Scientist: The target is human Mucin-6 (MUC6): GHCSLEGGSFVTTFDARPYRFHGTCTYILLQSPQLPEDGALMAVYDKSGVSHSETSLVAVVYLSRQDKIVISQDEVVTNNGEAKWLPYKTRNITVFRQTSTHLQMATSFGLELVVQLRPIFQAYVTVGPQFRGQTRGLCGNFNGDTTDDFTTSMGIAEGTASLFVDSWRAGNCPAALERETDPCS

The starting minibinder is: GSAEEIRKLVEDAKKELEEARRLFEEAKRLAEEGNLEEALRLLIEAILELLEAIFELREAARLAGDERLTEELERLAEELLKLIREVLRLYVEIEREE

Computed backbone of the complex, before any changes:
């Protein structure tokens, strides 16, 4: 399964449902019982410096009971607040520079993250087939059905991206609904 | 209806592709003149235009009720992805010269 976070605040779910949102928060991308130690993948969005979007991705965070790995747009990788030289390895996770513009986080538990650092900070999440039907968050539920990909943290399928995204906030930040007034063009 | 929405998405994608091509050609010209910082900035803008166009084509393909139209829209989105790779190649090349 593939989930992408591309420039312009665009998201495509594991079930290939595209959507866009504008928010300045940390959001849960992926939770699953397949991730050890209560692992979660999160995305941090902030105000954008580019003309085509109000917000943009600024960091990706893998959080578990053991690790808080942050890959940020300033190209600094930290674990539990400590800056790391690459390649960087824990028991189950390796973070390394894939190319001059891309970093990769590879894991033993079927999660792969590729981060494009330049020219635009973007993220690509790949999960193995064992995750099918067992994911929650902004990347959707990976069940082959796009109609319920906007399932909130309370288990309610929504028709709009903004309510769905708001439910997956992982921090104390303004609700995405306050920015939903941008008209379709 | 869906047909009207698809037409609007494709029209918007065409406008964004045209702007992206203009930005790409201008960036090449600026790079030849030695104005590398502005060239890199225009390449970023071109990529953003192309991403918007691709998103609109993917949404149009999702709304299509016809297999032939869906395949055509997806093929167009793939062509734009190839253009993004071309723009990225130039971006990396110019960045190394700095």
């Amino acid at each position: 399964g593939h989930c992408s976070l591309e420039g312009g605040s665009f998201v495509t779910t594991f079930d290939a449902r595209p959507y866009r949102f504008h928010g300045t928060c940390t959001y849960i991308l992926l939770q699953s019982p397949q991730l050890p130690e209560d692992g979660a993948l999160m995305a941090v969005y902030d105000k954008s410096g580019v003309s085509h979007s109000e917000t943009s991705l600024v960091a990706v965070v893998y959080l578990s009971r053991q690790d808080k790995i942050v890959i940020s747009q300033d190209e600094v990788v930290t674990n539990n607040g400590e800056a790391k030289w690459l390649p960087y390895k824990t028991r189950n996770i390796t973070v390394f520079r894939q190319t001059s513009t891309h970093l990769q986080m590879a894991t033993s538990f079927g999660l792969e993250l590729v981060v494009q650092l330049r020219p635009i900070f973007q993220a690509y999440v790949t999960v193995g087939p064992q995750f099918r039907g067992q994911t929650r968050g902004l990347c959707g539920n990976f069940n082959g059905d796009t109609t319920d990909d906007f399932t909130t943290s309370m288990g309610i399928a929504e028709g709009t991206a903004s309510l769905f995204v708001d439910s997956w906030r992982a921090g104390n930040c303004p609700a995405a609904l306050e920015r939903e007034t941008d008209p379709c063009s | 209806g869906s047909a009207e929405e698809i037409r609007k998405l494709v029209e918007d994608a065409k406008k964004e592709l045209e702007e992206a091509r203009r930005l790409f050609e201008e960036a090449k010209r600026l790079a030849e003149e030695g104005n590398l910082e502005e060239a890199l900035r225009l390449l970023i803008e071109a990529i953003l235009e192309l991403l918007e166009a691709i998103f609109e084509l993917r949404e149009a393909a999702r709304l299509a009720g016809d297999e032939r139209l869906t395949e055509e829209l997806e093929r167009l989105a793939e062509e734009l992805l190839k253009l993004i790779r071309e723009v990225l190649r130039l971006y990396v090349e110019i960045e190394r010269e700095e």

Colleague: All structures and binding changes here are computed by a model, not measured.

Scientist: What does I44T+R85I+L88E do to the binder?

Colleague: Predicted binding is greatly improved, making this mutant the current lead. Glu88 keeps leucine's contact with target Pro119 and adds a hydrogen bond to target Gln116, which leucine's side chain cannot make. Position 44 shifts from target Pro119 to Ile120, while binder Ile47 picks up Pro119. Position 85 makes no lasting contact. No single replacement can take the credit.

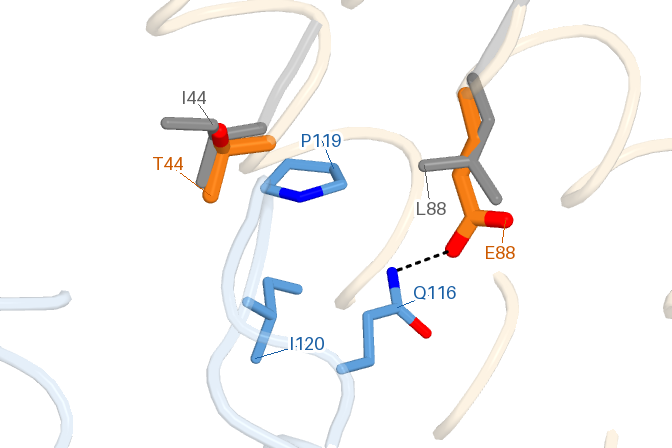
L88E and I44T by target Gln116, Pro119 and Ile120, with old side chains gray, new ones orange and target residues blue. In every panel, a dashed line is a polar contact in that particular model; the text follows the consensus of the predictions, so the two can differ.

Scientist: And L40E+A46S+E95Y on that lead?

Colleague: Predicted binding is reduced. Positions 40 and 46 stay off the target. Tyr95 hydrogen-bonds to target Arg118 but lacks glutamate's salt bridge, and binder Arg58 loses its bridge to target Glu6. Losing those charge pairs may be the cost.

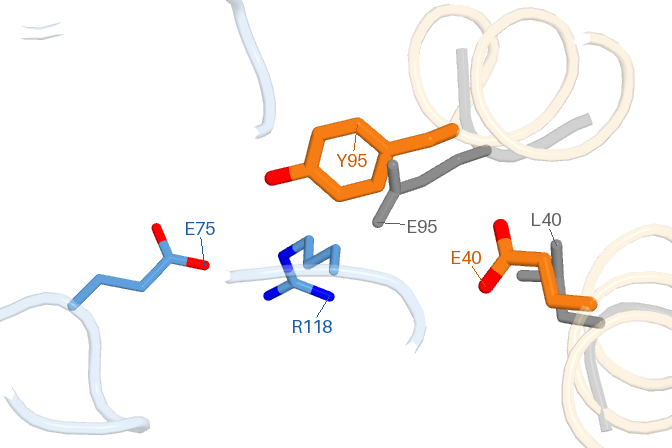
E95Y and L40E with target Glu75 and Arg118.

Scientist: What about L40E+A46S+V92Y?

Colleague: Predicted binding is essentially unchanged, so the lead stays. Val92 only grazes target Thr101, whereas tyrosine rests against target Thr101 and Pro119 and hydrogen-bonds to Gln116 and the Arg118 backbone. Binder Arg58 again loses its salt bridge, perhaps offsetting that.

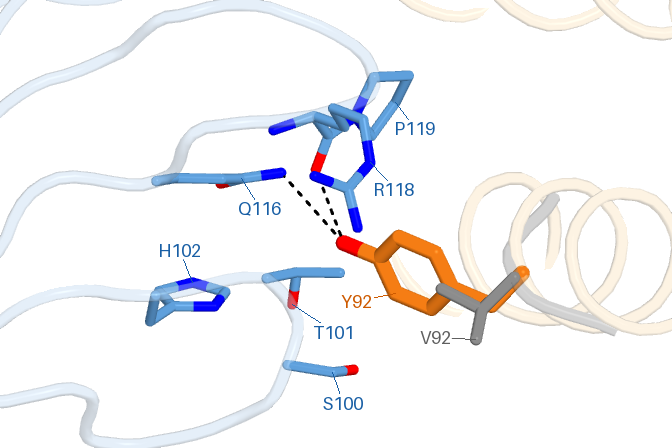
V92Y among target Thr101, Gln116, Arg118 and Pro119.

Scientist: How does L40E+A46S+I85R fare?

Colleague: The calculation slightly favors it, and it becomes the current lead. None of these positions holds a contact with the target before or after, so contacts don't explain the gain.

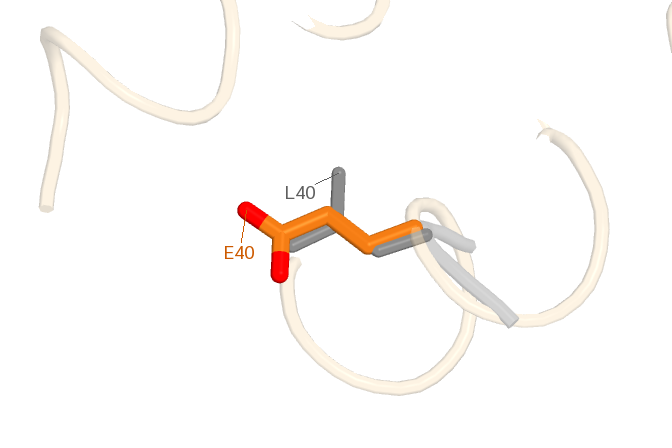
L40E, with no target residue close enough to draw.

Scientist: What happens with L48I+R85I?

Colleague: The modelled interaction gets much weaker. Ile48, on helix 2, meets the same target residues as leucine: Gly7, Val50, His52 and Ile120. Position 85 remains out of contact. Isoleucine branches closer to the backbone and may fit less comfortably, though the contacts themselves show no loss.

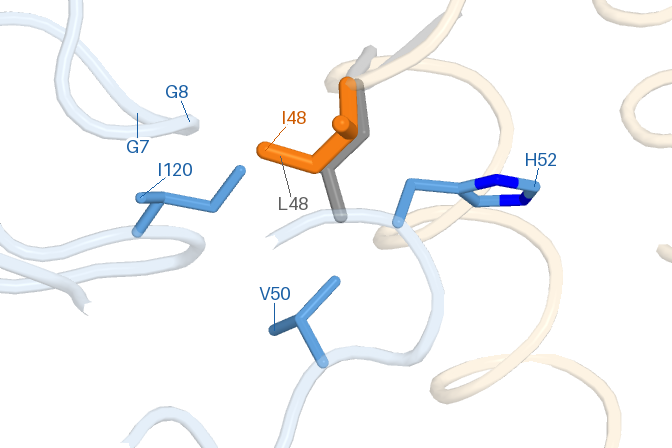
L48I beside target Gly7, Val50, His52 and Ile120.

Scientist: And T44I+R85I?

Colleague: Predicted binding holds about level, and neither replacement is kept. Threonine and isoleucine both lie against target Ile120, so the hydroxyl at 44 seems dispensable. This also suggests that Ile48, rather than Ile85, causes the previous drop.

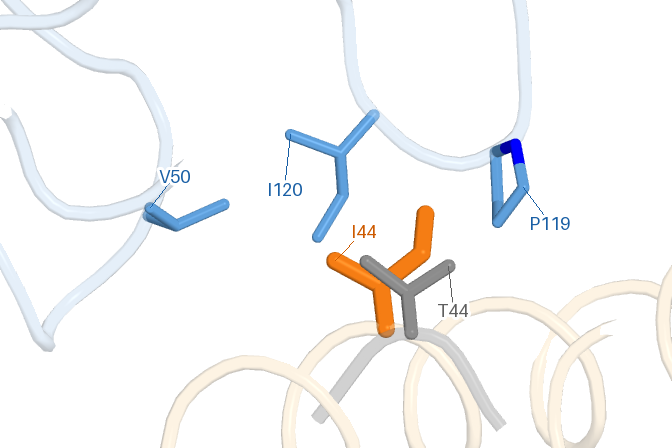
T44I near target Val50, Pro119 and Ile120.

Scientist: What does E45T+F55W do?

Colleague: It is predicted to weaken binding. The shorter Thr45 loses glutamate's hydrogen bond to target His52. Trp55 keeps phenylalanine's contact with target Phe10 but trades Pro18 for Arg20, and binder Leu48 and Leu51 lose target Gly7 and Glu6, respectively. The larger ring may displace the helix, but either replacement could be responsible.

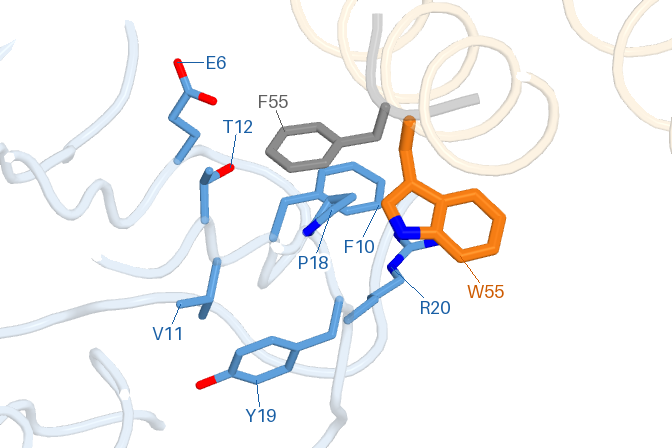
F55W with target Phe10, Pro18 and Arg20.

Scientist: How about R41Y+T44M+R85I?

Colleague: The calculation disfavors it. Tyr41 just brushes target Ser51, where arginine has no regular partner. Met44 skims target Val50, Pro119 and Ile120 instead of settling against Ile120 like threonine. That looser fit may outweigh binder Glu45's new hydrogen bonding to Ser51.

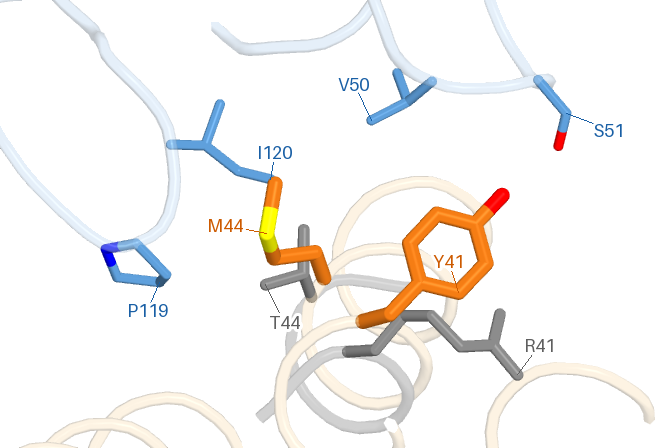
T44M and R41Y near target Val50, Ser51, Pro119 and Ile120.

Scientist: And L48Y+R85I?

Colleague: Predicted binding is slightly improved, and this becomes the current lead. Tyr48 covers the same target patch as leucine: Gly7, Val50, His52 and Ile120. This mutant differs from L48I+R85I only at 48, so tyrosine is clearly favored over isoleucine. Like leucine, it branches farther from the backbone, which may suit this patch.

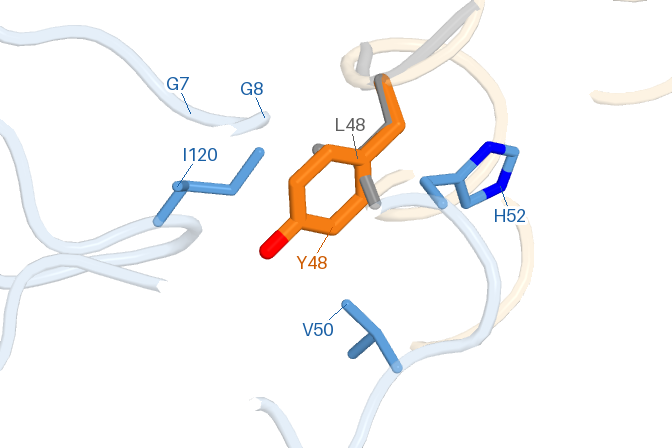
L48Y beside target Gly7, Val50, His52 and Ile120.

Scientist: What comes of Y48L+L51W+E88M?

Colleague: The modelled interaction is about as strong, so the lead stands. Trp51 keeps target Glu6 and Gly7, gives up Phe10 and hydrogen-bonds to Gln122. Meanwhile, Leu48 loses target His52, Met88 loses the bond to target Gln116, and binder Arg58 loses its salt bridge. Gains and losses may cancel.

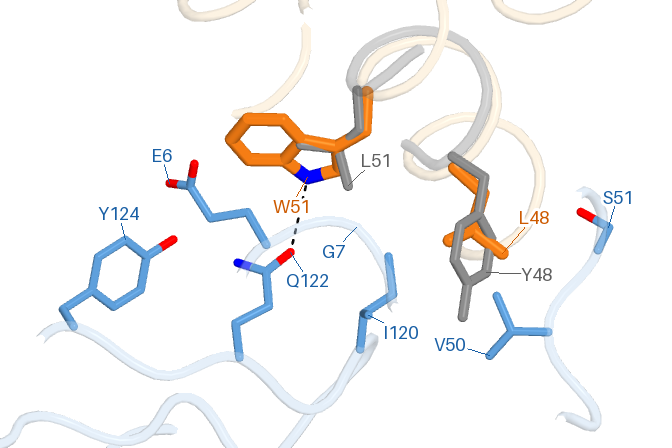
L51W and Y48L with target Glu6, Gly7, Val50, Ile120 and Gln122.

Scientist: And Y48L+E95L+R96E?

Colleague: Predicted binding is reduced. Leu48 retains tyrosine's partners, and position 96 gains only a glancing contact with target Ser100. Leu95 still lies against target Arg118 but cannot pair with its charge. As with Tyr95, the missing salt bridge is a plausible cause.

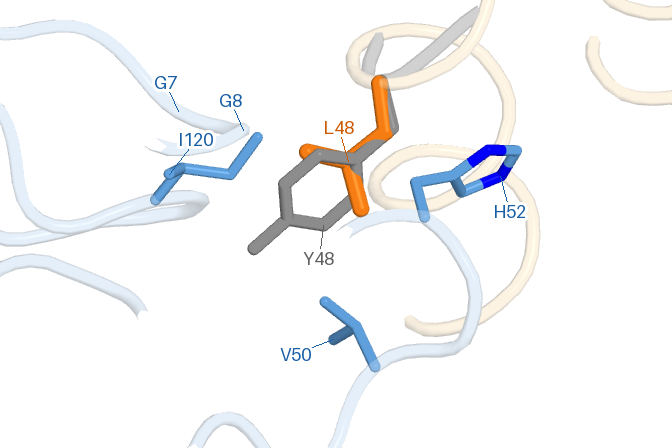
Y48L beside target Gly7, Val50, His52 and Ile120.

Scientist: What about F55L+R58I?

Colleague: It is strongly disfavored by the calculation, which cannot place the binder reliably. In the lead, Phe55 sits against target Phe10, Pro18 and Tyr19, while Arg58 pairs with target Glu6 and touches Pro18. Removing the ring and the charge together probably takes away an anchor, though their shares can't be separated.

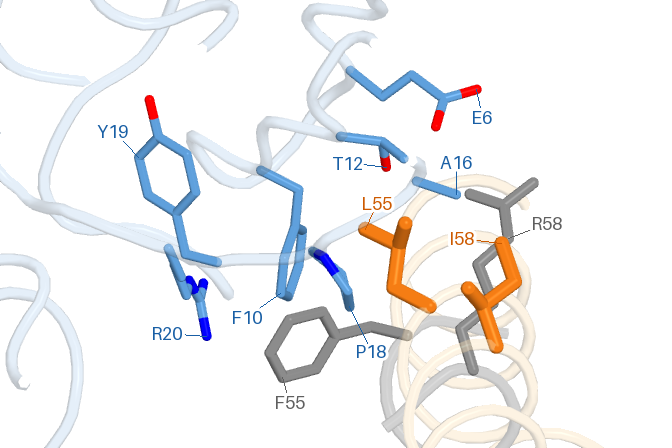
F55L and R58I with target Glu6, Phe10, Pro18 and Tyr19.

Scientist: How does Y48L+L51W+R62Y fare?

Colleague: The modelled interaction gets slightly stronger, and all three replacements carry forward. Arg62 puts a positive charge near target Arg17; tyrosine instead hydrogen-bonds to it and nestles against target Arg17, Pro18 and Thr146. Trp51's ring NH can donate a hydrogen bond, and it again engages target Gln122, while Leu48 keeps only target Val50 and Ile120. Since Y48L+L51W gives no gain alongside E88M, relieving repulsion at 62 may be what helps.

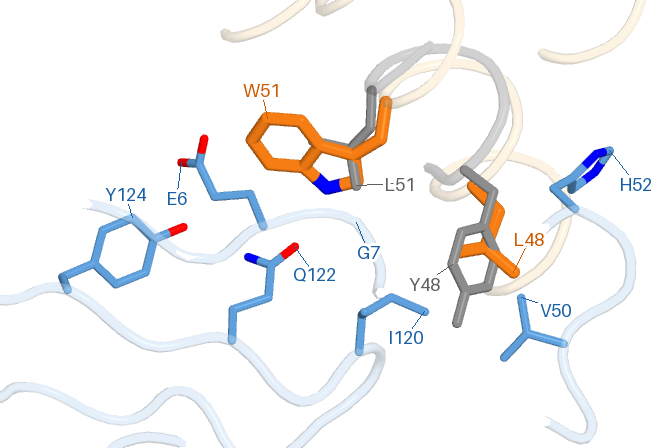
L51W and Y48L among target Glu6, Gly7, Val50, Ile120 and Gln122.

Scientist: What does E52W+E95S do to that lead?

Colleague: It is predicted to weaken binding. Trp52 touches target Phe10, Arg20 and His52 but forfeits glutamate's salt bridge to Arg20. Ser95 hardly reaches target Arg118, losing that bridge too. Added packing apparently doesn't make up for the lost charges, though neither replacement is isolated.

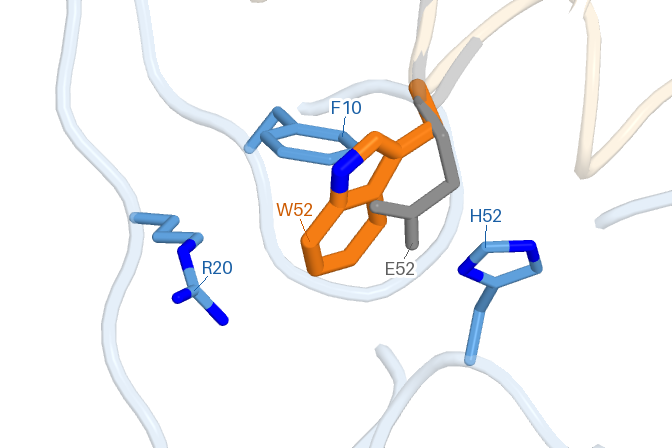
E52W with target Phe10, Arg20 and His52.

Scientist: And E59L alone?

Colleague: Predicted binding is effectively unchanged, so Glu59 stays. Leucine turns a faint contact with target Pro18 into fuller hydrophobic packing, which seems to add little here.

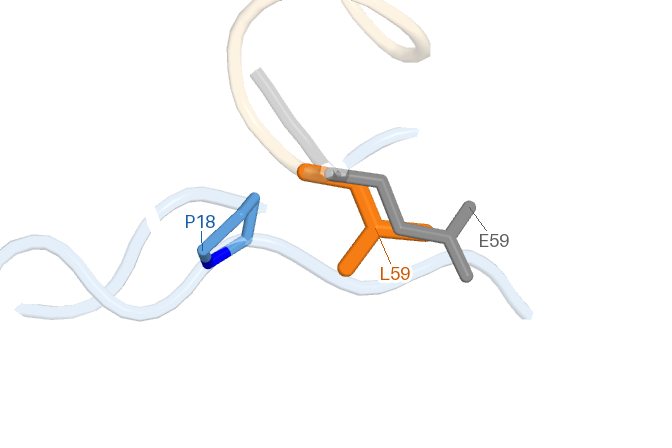
E59L next to target Pro18.

Scientist: What about L48Y+E88M?

Colleague: The calculation has no real preference, and the lead is retained. Tyr48 adds target Gly7 and His52 to leucine's contacts, while binder Glu52 loses His52. Met88 keeps target Pro119 but drops the hydrogen bond to Gln116.

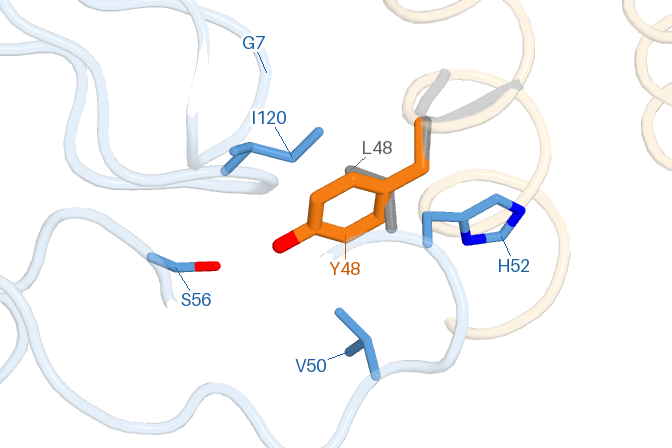
L48Y near target Gly7, Val50, His52 and Ile120.

Scientist: And E16L+L48Y?

Colleague: Predicted binding stays about the same, and neither is adopted. Position 16, on helix 1, has no stable target contact either way. Tyr48 again gains target Gly7 and His52 as binder Glu52 lets go of His52, so it may largely redistribute contact.

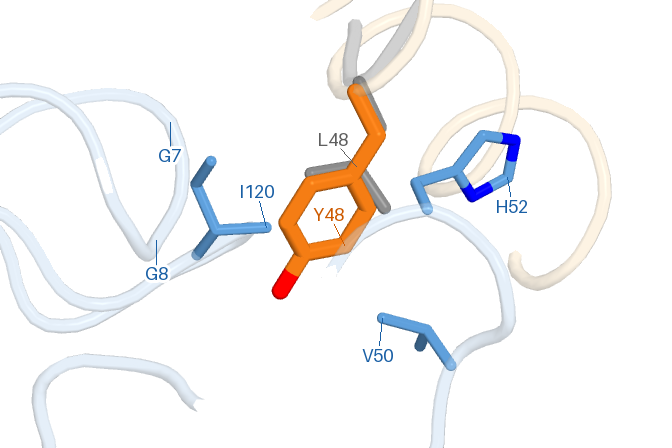
L48Y with target Gly7, Gly8, Val50, His52 and Ile120.

Scientist: What does E88M do by itself?

Colleague: It leaves predicted binding about unchanged, so Glu88 remains. Methionine preserves the packing against target Pro119 without bonding to Gln116. That hydrogen bond therefore looks optional here, which cautions against crediting it for the first mutant's gain.

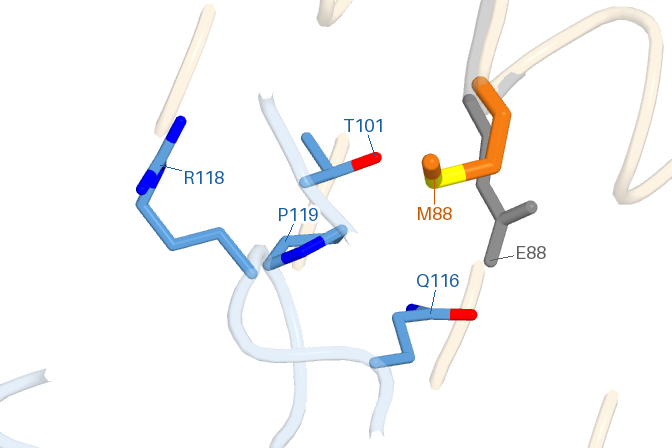
E88M among target Thr101, Gln116, Arg118 and Pro119.

Scientist: Which design comes out best overall?

Colleague: The one carrying L40E+I44T+A46S+L51W+R62Y+R85I+L88E. Its predicted binding is far better than the start's, and its interface is confidently modelled. Its sequence is: GSAEEIRKLVEDAKKELEEARRLFEEAKRLAEEGNLEEAERLLTESILELWEAIFELREAAYLAGDERLTEELERLAEELLKLIIEVERLYVEIEREE

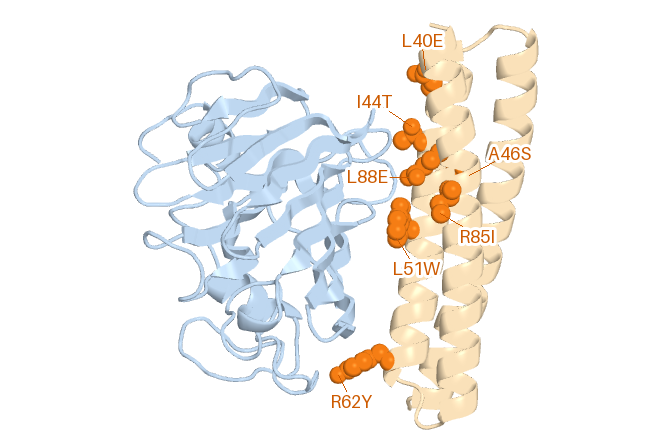
The final complex, with the target pale blue, the binder pale orange and side chains that differ from the start as orange spheres.

Scientist: So what does this target want from a binder?

Colleague: The predictions favor hydrophobic packing flanked by complementary charges. On binder helix 2, that means Phe55 against target Phe10 and Pro18, Arg58 paired with target Glu6, and Glu52 paired with target Arg20. Leucine or tyrosine at 48 suits target Val50 and Ile120. Trp51 facing target Gln122 and Tyr62 facing target Arg17 belong to a slightly favored combination.

On helix 3, Glu95 pairs with target Arg118, while Tyr91 and either glutamate or methionine at 88 cover target Pro119.

The predictions argue most strongly against isoleucine at 48 and against removing Phe55 and Arg58 together. Mutants that lose the charge at 95 are consistently disfavored, as are those with Met44, Trp52 or Trp55, though each includes other replacements. Extra contacts alone, as at 59 or 92, bring no predicted gain, so preserving fit and charge pairing comes first.